The target is the FKBP-type peptidyl-prolyl isomerase domain of trigger factor, a ribosome-associated chaperone, from Pseudomonas fluorescens. The site is a patch of strands and loops in which aromatic and aliphatic side chains lie alongside polar and charged ones. The binder is an antibody Fv. All structures and binding effects described here are computed predictions, and none is an experimental result.

Target sequence: EDQLNIDFVGKVDGEAFAGGSAKGTQLVLGSNRMIPGFEDGLVGAKAGEERVLNLEFPADYQNLDLAGKAAEFTVTVNSVSEPKLP

Starting Fv: VH: QVQLQQSGPRLVRPSQTLSLTCAISGDSISSTSYAWSWIRQSPSRGLEWLGRTGFRNSWSNDYAVSVKSRITVNPDTSRNQFTLQLNSVTPEDTALYYCARGRPGGPILFAVFDYWGQGTLVTVSS VL: QSALTQPASVSGSPGQSITISCTGTSSDVVDIDFASWYQQHPDKAPKVLLYEVSKRPSGVSSRFSGSKSGNTASLTISGLQAEDQADYHCSSVDSNLLLVFGGGTKLTVL

Computed backbone of the complex, before any changes:
């Protein structure tokens, strides 16, 4: 799948939280480096696009205030590159 | 209780392959909630993450750039364990090797190591 | 060397507060927003103290706290005790979301 450069802001109950946002993250879609649904929600995204992902933190998350909670991630796609092929 | 138990040789000759095993009890290596990493420690470099294997629909691996050309991390579901193979070792690979379980940190999978093996000191020397 | 820089050593007396820093060499290389801290006593494996900069796992004393400012995460230990004498390691992720550790800090309690 594509390699994206993204910014994202995560919110729970409408509030941004520490550790939930980043800028300039390099993400190969399908690499399984983000919580479930995050990468799938960016399939087909194009440079300059903004997507809002409505996801859920894993039920076994150590921070009990977040475990199993819904989170909204606003993702800005800065660039899209194709992964290297054989 | 989750426990990670390491085994493997403590002396390896230069140019050979370093091989270590981490056996898991109290959890399944196939859990989609976790990934299984190797981390090493030396006085000169401190802790250094080497690579991991994890299962989500299929097995996938990630490796540190510094060792990517020489490392393989393999799961063994029948024995509930995973292995490290590091090829073409030099004395610079002398270190205390740990296996560890990775779990999510915020939206990032496997960023937090909550269970560690006991450590295996591996010396690479003639 | 490491993309995360920690002081090699710090010291304090019982009852004092001390702070250990962990600074990313560049925000393009490492994202300090995802910092974790590990305590390691001699001859023992590391144990996680903090994750997501400031969150404590169950069972970790409230004497351990974390913060960040700019590209620096900080671990603060209040009410310093003899058993706090250990090595402390920070970690975070690089721009590819792969793990990076700092060089470690030896804390001596005098």

Binder residues carry H: for the heavy chain or L: for the light chain, and target residues have no prefix. Numbering is sequential along each chain. In the starting model, CDR-H3 lies against Phe8, Met34, Ile35 and Phe73, CDR-L3 meets Thr25, Gln26 and Arg33, and H:Asp62 forms a salt bridge with Arg33. Each mutant is built on and compared with the template, meaning the best design so far.

## Mutant 1: H:Gly105Leu and H:Ile108Tyr

Both substitutions are in CDR-H3, where H:Gly105 grazes Tyr61 and H:Ile108 rests against Met34. The mutant is expected to be a weaker binder and is set aside. Its position on the target is uncertain. The added bulk may crowd the loop, but either substitution could be responsible.

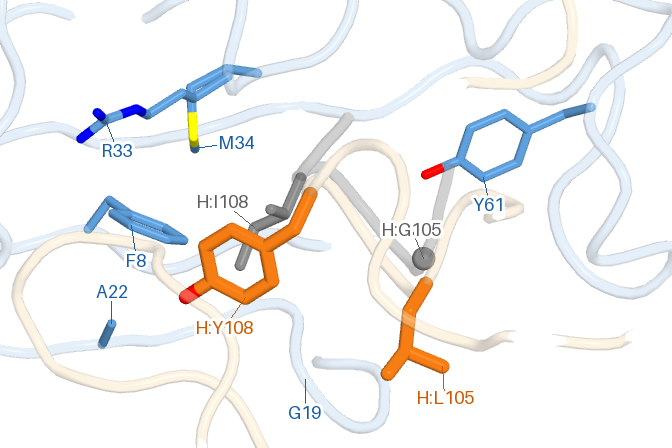
H:Gly105Leu and H:Ile108Tyr near Phe8, Met34 and Tyr61, with old side chains in gray, new ones in orange and target residues in blue. Here and below, any dashes link polar atoms that lie close in one sampled model; the description keeps to bonds found in a majority of the models.

## Mutant 2: H:Ile108Ala

The isoleucine touching Met34 is now trimmed to a methyl group. A weaker binder is expected, so the template stays. There is no dependable model of the complex, but lost hydrophobic contact with the methionine is a plausible cause.

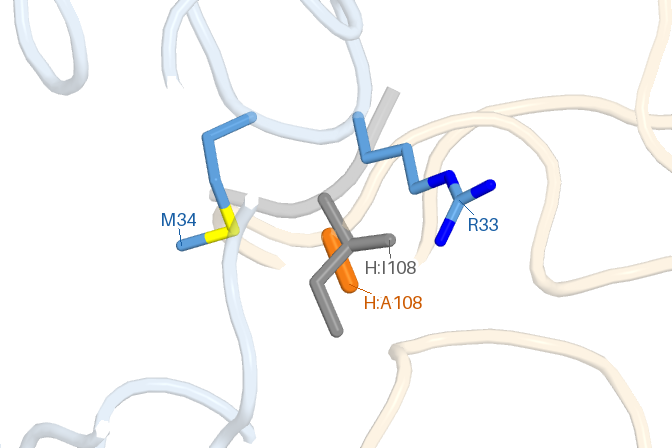
H:Ile108Ala beside Arg33 and Met34.

## Mutant 3: H:Arg56Ser and H:Pro107Glu

H:Arg56 in CDR-H2 lies against Asn32. H:Pro107 in CDR-H3 nestles among Phe8, Gly20, Met34, Ile35 and Phe73, and shares a backbone hydrogen bond with Ile35. This pair is expected to give a much weaker binder and is dropped. No reliable pose emerges. Burying a carboxylate among nonpolar groups is probably costly, although the loss of the arginine may also contribute.

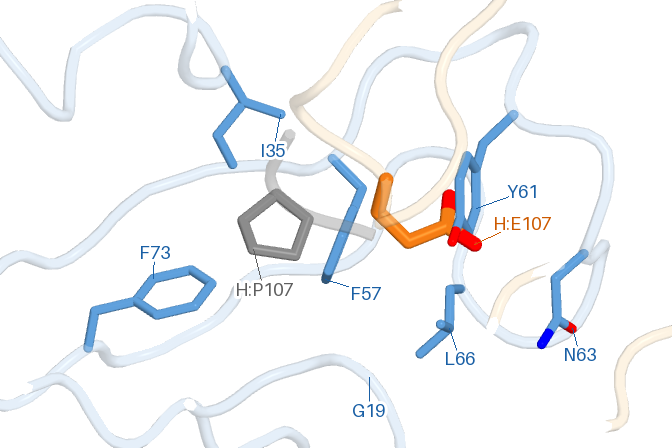
H:Pro107Glu laid onto the template's pose, with Ile35, Phe57, Tyr61 and Phe73.

## Mutant 4: L:Asp31Leu

Leucine replaces a CDR-L1 aspartate that contacts Ala22. Binding is expected to be about the same, and the aspartate is retained. The leucine only brushes Ala22, Lys23 and Thr25, which suggests that it finds little surface to bury.

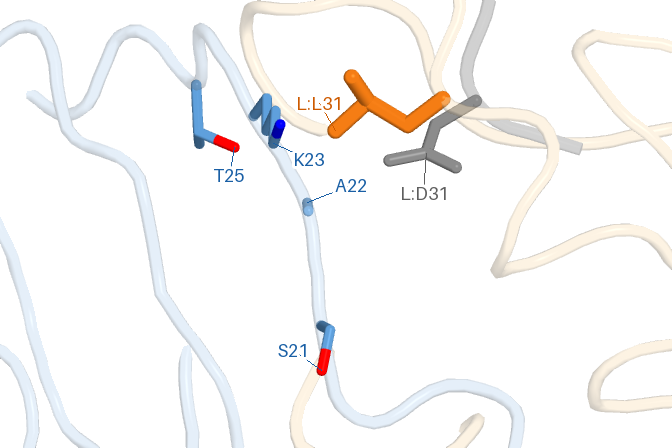
L:Asp31Leu beside Ala22, Lys23 and Thr25.

## Mutant 5: L:Asn96Glu and L:Leu97Arg

In CDR-L3, the backbone of L:Asn96 hydrogen-bonds to Arg33, while L:Leu97 sits against Thr25, Arg33 and Met34. With both made charged, the Fv is expected to be a much weaker binder, and neither change is kept. It cannot be placed with confidence. The new arginine could both spoil nonpolar packing and repel Arg33, but its effect is not separable from the glutamate's.

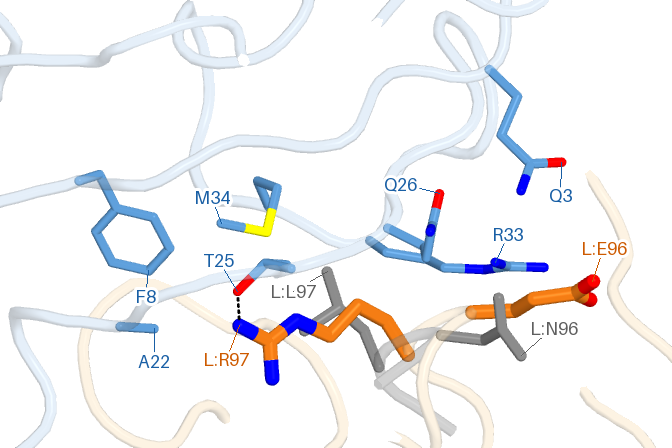
L:Asn96Glu and L:Leu97Arg near Thr25, Gln26, Arg33 and Met34.

## Mutant 6: H:Ile108Thr

Threonine preserves the branching of the isoleucine next to Met34, but is smaller and more polar. The result is expected to be a weaker binder, and isoleucine stays. The pose is again uncertain. Together with the alanine result, this suggests that the template benefits from a sizeable nonpolar side chain here.

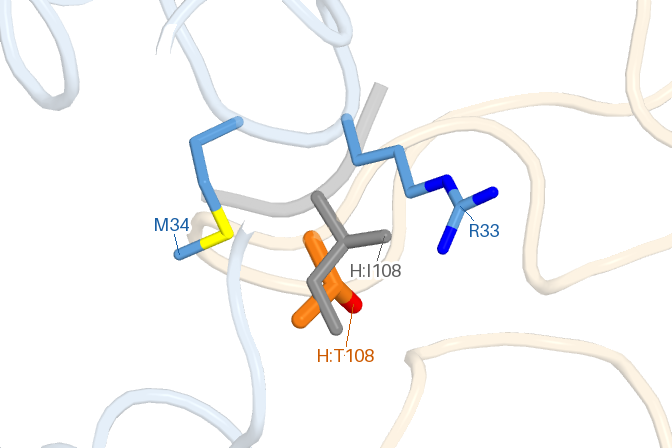
H:Ile108Thr beside Arg33 and Met34.

## Mutant 7: L:Leu98Ile

This CDR-L3 leucine, which leans on Arg33, is exchanged for its isomer. No real change in binding is expected, and the template keeps leucine. Isoleucine also reaches Arg33, so the contact appears to tolerate either shape.

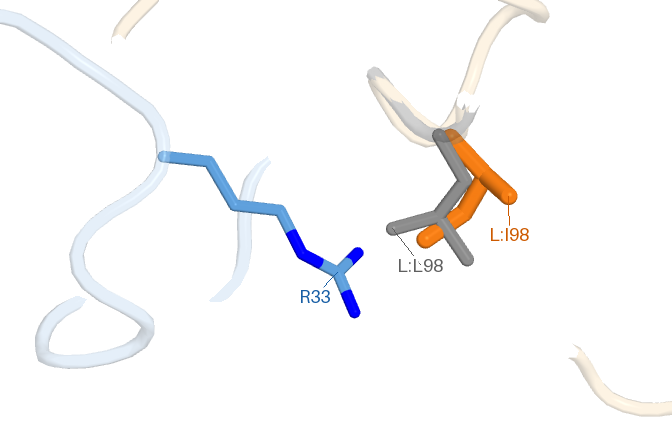
L:Leu98Ile next to Arg33.

## Mutant 8: H:Gly106Leu and H:Pro107Leu

The backbone of H:Gly106 hydrogen-bonds to Tyr61, and H:Pro107 occupies the hydrophobic patch around Phe8 and Ile35. Leucines at both positions are expected to make a much weaker binder and are discarded. The modelled complex is too uncertain to show new contacts. Hydrophobicity alone seems insufficient, perhaps because glycine and proline support a loop shape that the leucines disturb.

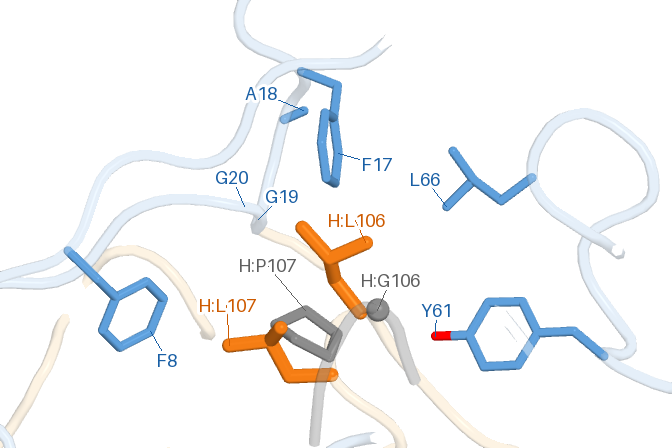
H:Gly106Leu and H:Pro107Leu near Phe8, Phe17, Tyr61 and Leu66.

## Mutant 9: H:Arg103Tyr and H:Ile108Asn

Within CDR-H3, H:Arg103 contacts Gln62 and H:Ile108 contacts Met34. The mutant is expected to be a weaker binder, leaving the template unchanged. It has no trustworthy pose. A penalty for polar asparagine would fit the other results at H:108, so little can be concluded about the tyrosine.

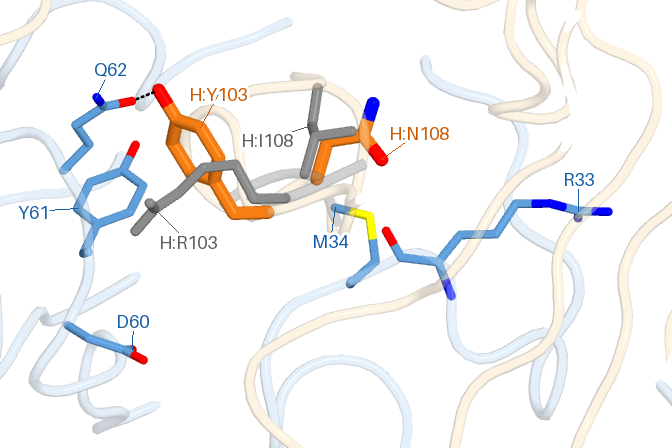
H:Arg103Tyr and H:Ile108Asn with Met34, Asp60, Tyr61 and Gln62.

## Mutant 10: H:Asp114Lys

This substitution reverses a charge at the base of CDR-H3, where the aspartate makes only glancing contact with Gln62. The expectation is a weaker binder, and lysine is not adopted. With no reliable pose, the contacts do not explain the result. The aspartate may help to support the loop itself.

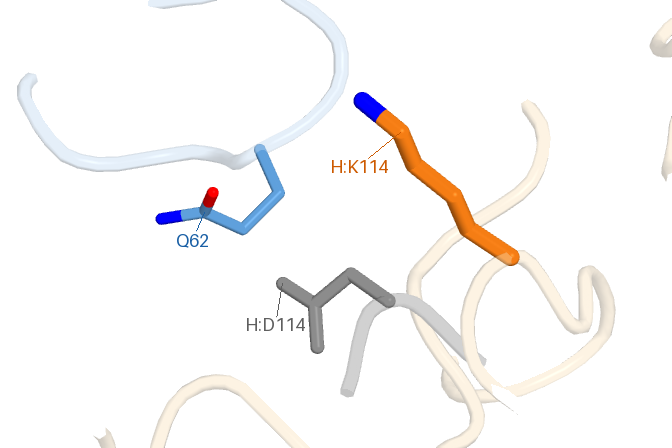
H:Asp114Lys near Gln62.

## Mutant 11: H:Ser60Asn

H:Ser60 in CDR-H2 is just within reach of Asn32. The mutant is expected to bind about as well as the template, which keeps serine. Asparagine makes equally marginal contact, as might be expected at the edge of an interface.

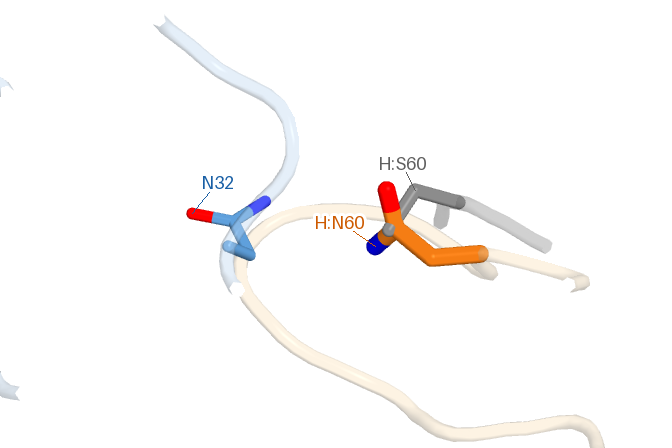
H:Ser60Asn near Asn32.

## Mutant 12: H:Arg103Met

The arginine lying against Gln62 becomes methionine, which is also long and flexible but has no charge. This mutant is expected to be a much stronger binder and becomes the template. Methionine still touches Gln62, so the contacts alone do not account for the gain. It may offer similar packing without the cost of stripping water from a charged group. The neutral tyrosine in mutant 9 is no clean comparison, because H:Ile108 changes with it.

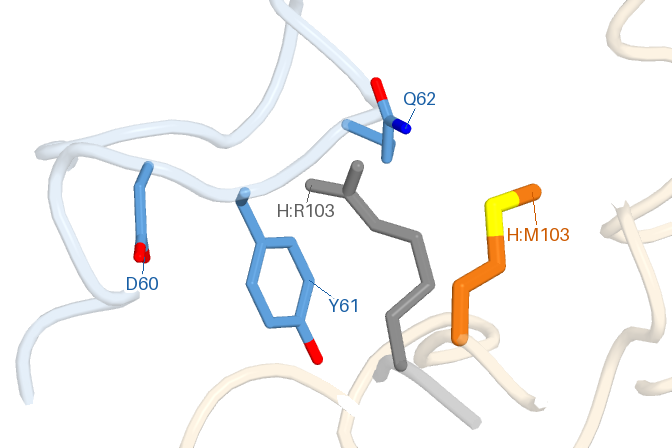
H:Arg103Met beside Asp60, Tyr61 and Gln62.

## Mutant 13: L:Phe34Tyr

A hydroxyl is added to the CDR-L1 ring that contacts Phe8, Gly19 and Ala22. Relative to the new template, a weaker binder is expected, so phenylalanine remains. Tyrosine stays against Gly19 and hydrogen-bonds to its backbone, but loses Phe8 and Ala22. The new bond apparently fails to repay the cost of accommodating the hydroxyl.

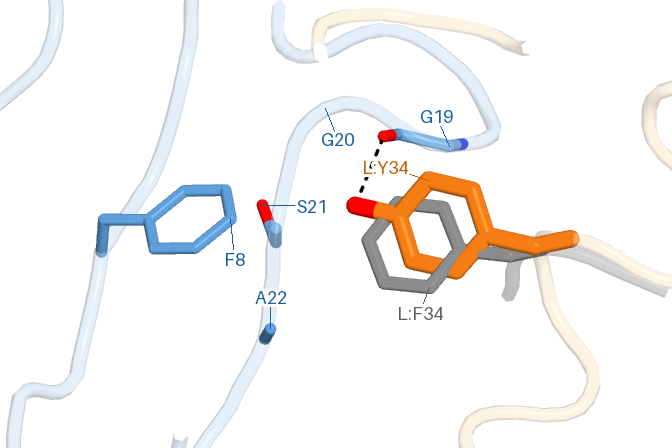
L:Phe34Tyr with Phe8, Gly19 and Ala22.

## Mutant 14: H:Ser60Asn and L:Phe34Tyr

In this template H:Ser60 has no consistent target contact, while L:Phe34 meets Phe8, Gly19 and Ala22. The combination is expected to be a weaker binder and is not kept. Asparagine now rests on Asn32, and tyrosine hydrogen-bonds to the backbones of Gly19 and Ser21, again without touching Phe8 or Ala22. Given mutants 11 and 13, tyrosine is the likelier cause.

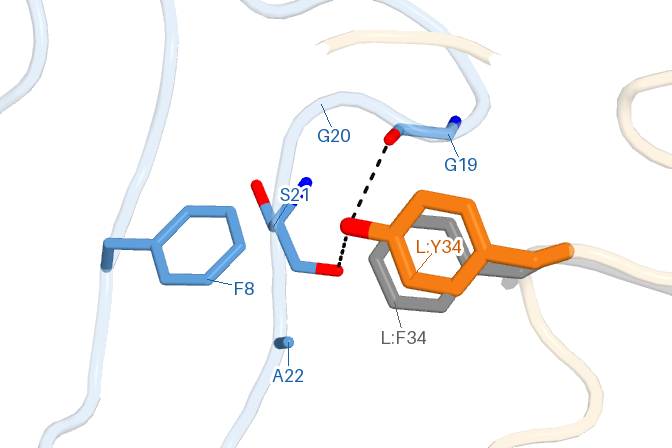
L:Phe34Tyr in the double mutant, with Phe8, Gly19, Ser21 and Ala22.

## Mutant 15: H:Leu109Ile and L:Ser95Ile

H:Leu109 in CDR-H3 lies along Arg33, Met34 and Ile35, with a main-chain hydrogen bond to Arg33. L:Ser95 in CDR-L3 pairs its backbone with that of Gln26. The two isoleucines are expected to yield a weaker binder, and the template stands.

H:Ile109 retains the bond to Arg33 but loses Ile35, and L:Ile95 touches Gln26 without the backbone bond. Elsewhere, L:Glu52 gains a hydrogen bond to Tyr61. Branching close to the backbone may fit poorly at either substituted position.

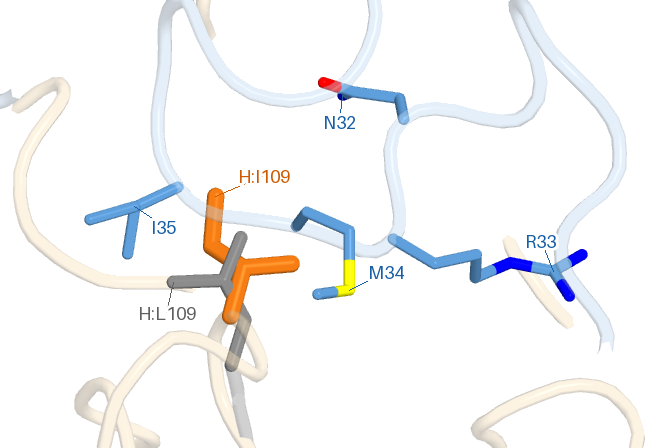
H:Leu109Ile along Arg33, Met34 and Ile35.

## Mutant 16: H:Gly106Leu and L:Glu52Trp

H:Gly106 bonds through its backbone to Tyr61, and L:Glu52 in CDR-L2 both touches and hydrogen-bonds to Asn63. Enlarging both is expected to produce a weaker binder, so neither substitution goes forward.

Leucine reaches Ile35, Phe57 and Phe73, and tryptophan meets Ala18, Gly19 and Leu66. H:Ser60 gains a hydrogen bond to Asn32 and H:Asp62 settles against Arg33. However, the substituted positions lose their bonds to Tyr61 and Asn63, and L:Tyr51 leaves Asn63. The added packing may not make up for disengaging that target loop.

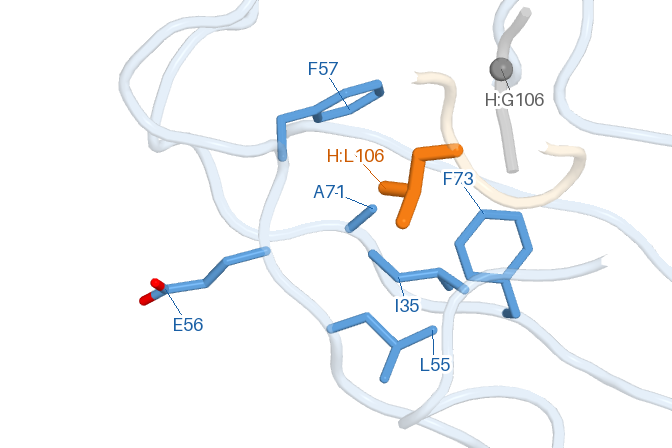
H:Gly106Leu near Ile35, Phe57 and Phe73, with the template laid onto the mutant's pose.

## Mutant 17: H:Gly106Ser and L:Ser95Ala

Small side chains go in at H:Gly106 and L:Ser95, whose backbones bond to Tyr61 and Gln26 respectively. A much stronger binder is expected, and both substitutions enter the template.

H:Ser106 contacts Phe57 in place of the Tyr61 bond, while L:Ala95 preserves the pairing with Gln26. H:Pro104 moves from Tyr61 to Pro58, H:Ser33 meets Asp60, H:Val65 reaches Pro86, and L:Phe34 leaves Phe8 and Gly19. The gain may come from this broader reseating of the Fv, and cannot be assigned to either substitution alone.

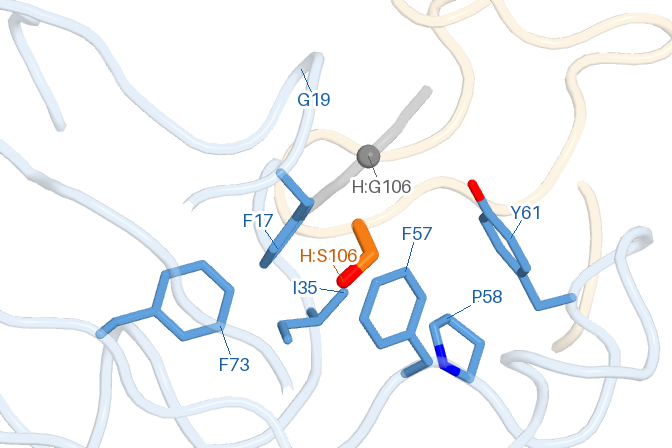
H:Gly106Ser with Ile35, Phe57, Pro58 and Tyr61.

## The final design

Mutant 17 is the best design overall, carrying H:Arg103Met, H:Gly106Ser and L:Ser95Ala. It is expected to be a much stronger binder than the starting Fv, and its interface is modelled with confidence.

Final Fv: VH: QVQLQQSGPRLVRPSQTLSLTCAISGDSISSTSYAWSWIRQSPSRGLEWLGRTGFRNSWSNDYAVSVKSRITVNPDTSRNQFTLQLNSVTPEDTALYYCARGMPGSPILFAVFDYWGQGTLVTVSS VL: QSALTQPASVSGSPGQSITISCTGTSSDVVDIDFASWYQQHPDKAPKVLLYEVSKRPSGVSSRFSGSKSGNTASLTISGLQAEDQADYHCSSVDANLLLVFGGGTKLTVL

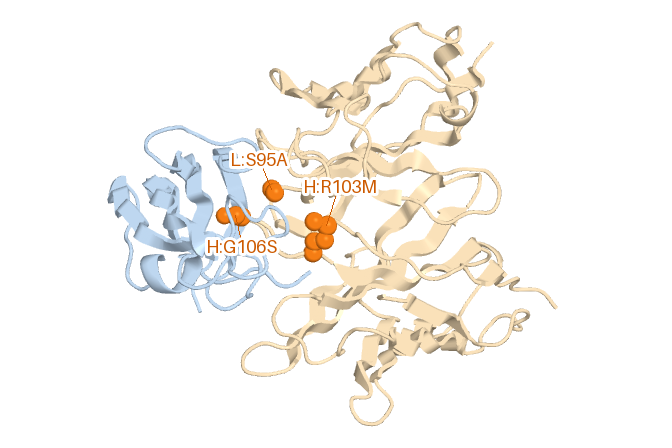
The final complex, with the target in pale blue, the binder in pale orange and the side chains that differ from the start as orange spheres.

## What this target wants from a binder

The predictions favor a largely nonpolar CDR-H3 fitted to the hydrophobic patch. H:Pro107 sits among Phe8, Met34, Ile35, Phe38 and Phe73, and H:Leu109 follows Arg33 to Ile35, both anchored by backbone hydrogen bonds. Methionine is preferred to arginine at H:103, beside Gln62. Isoleucine outperforms alanine and threonine at H:108 in the starting Fv, although it is not among the final model's contacts.

Small residues are favored as a pair at H:106 and L:95, with serine against Phe57 and alanine keeping the backbone bond to Gln26. Around Arg33, the best model retains the H:Asp62 salt bridge, the L:Asn96 backbone bond and aliphatic packing from L:Leu97 and L:Leu98, the last of which can also be isoleucine. Polar contacts line the rim, including H:Ser33 with Asp60, L:Asp33 with Gly19 and Ser21, and L:Glu52 and L:Lys55 with Tyr61.

The predictions disfavor tyrosine at L:34 and lysine at H:114. They also disfavor mutants with charge at H:107 or L:96 and L:97, bulky replacements from H:105 to H:108, or isoleucine at H:109 and L:95, though that evidence comes from paired substitutions. Overall, they favor modest side-chain changes that preserve the backbone bonds to Gln26, Arg33 and Ile35.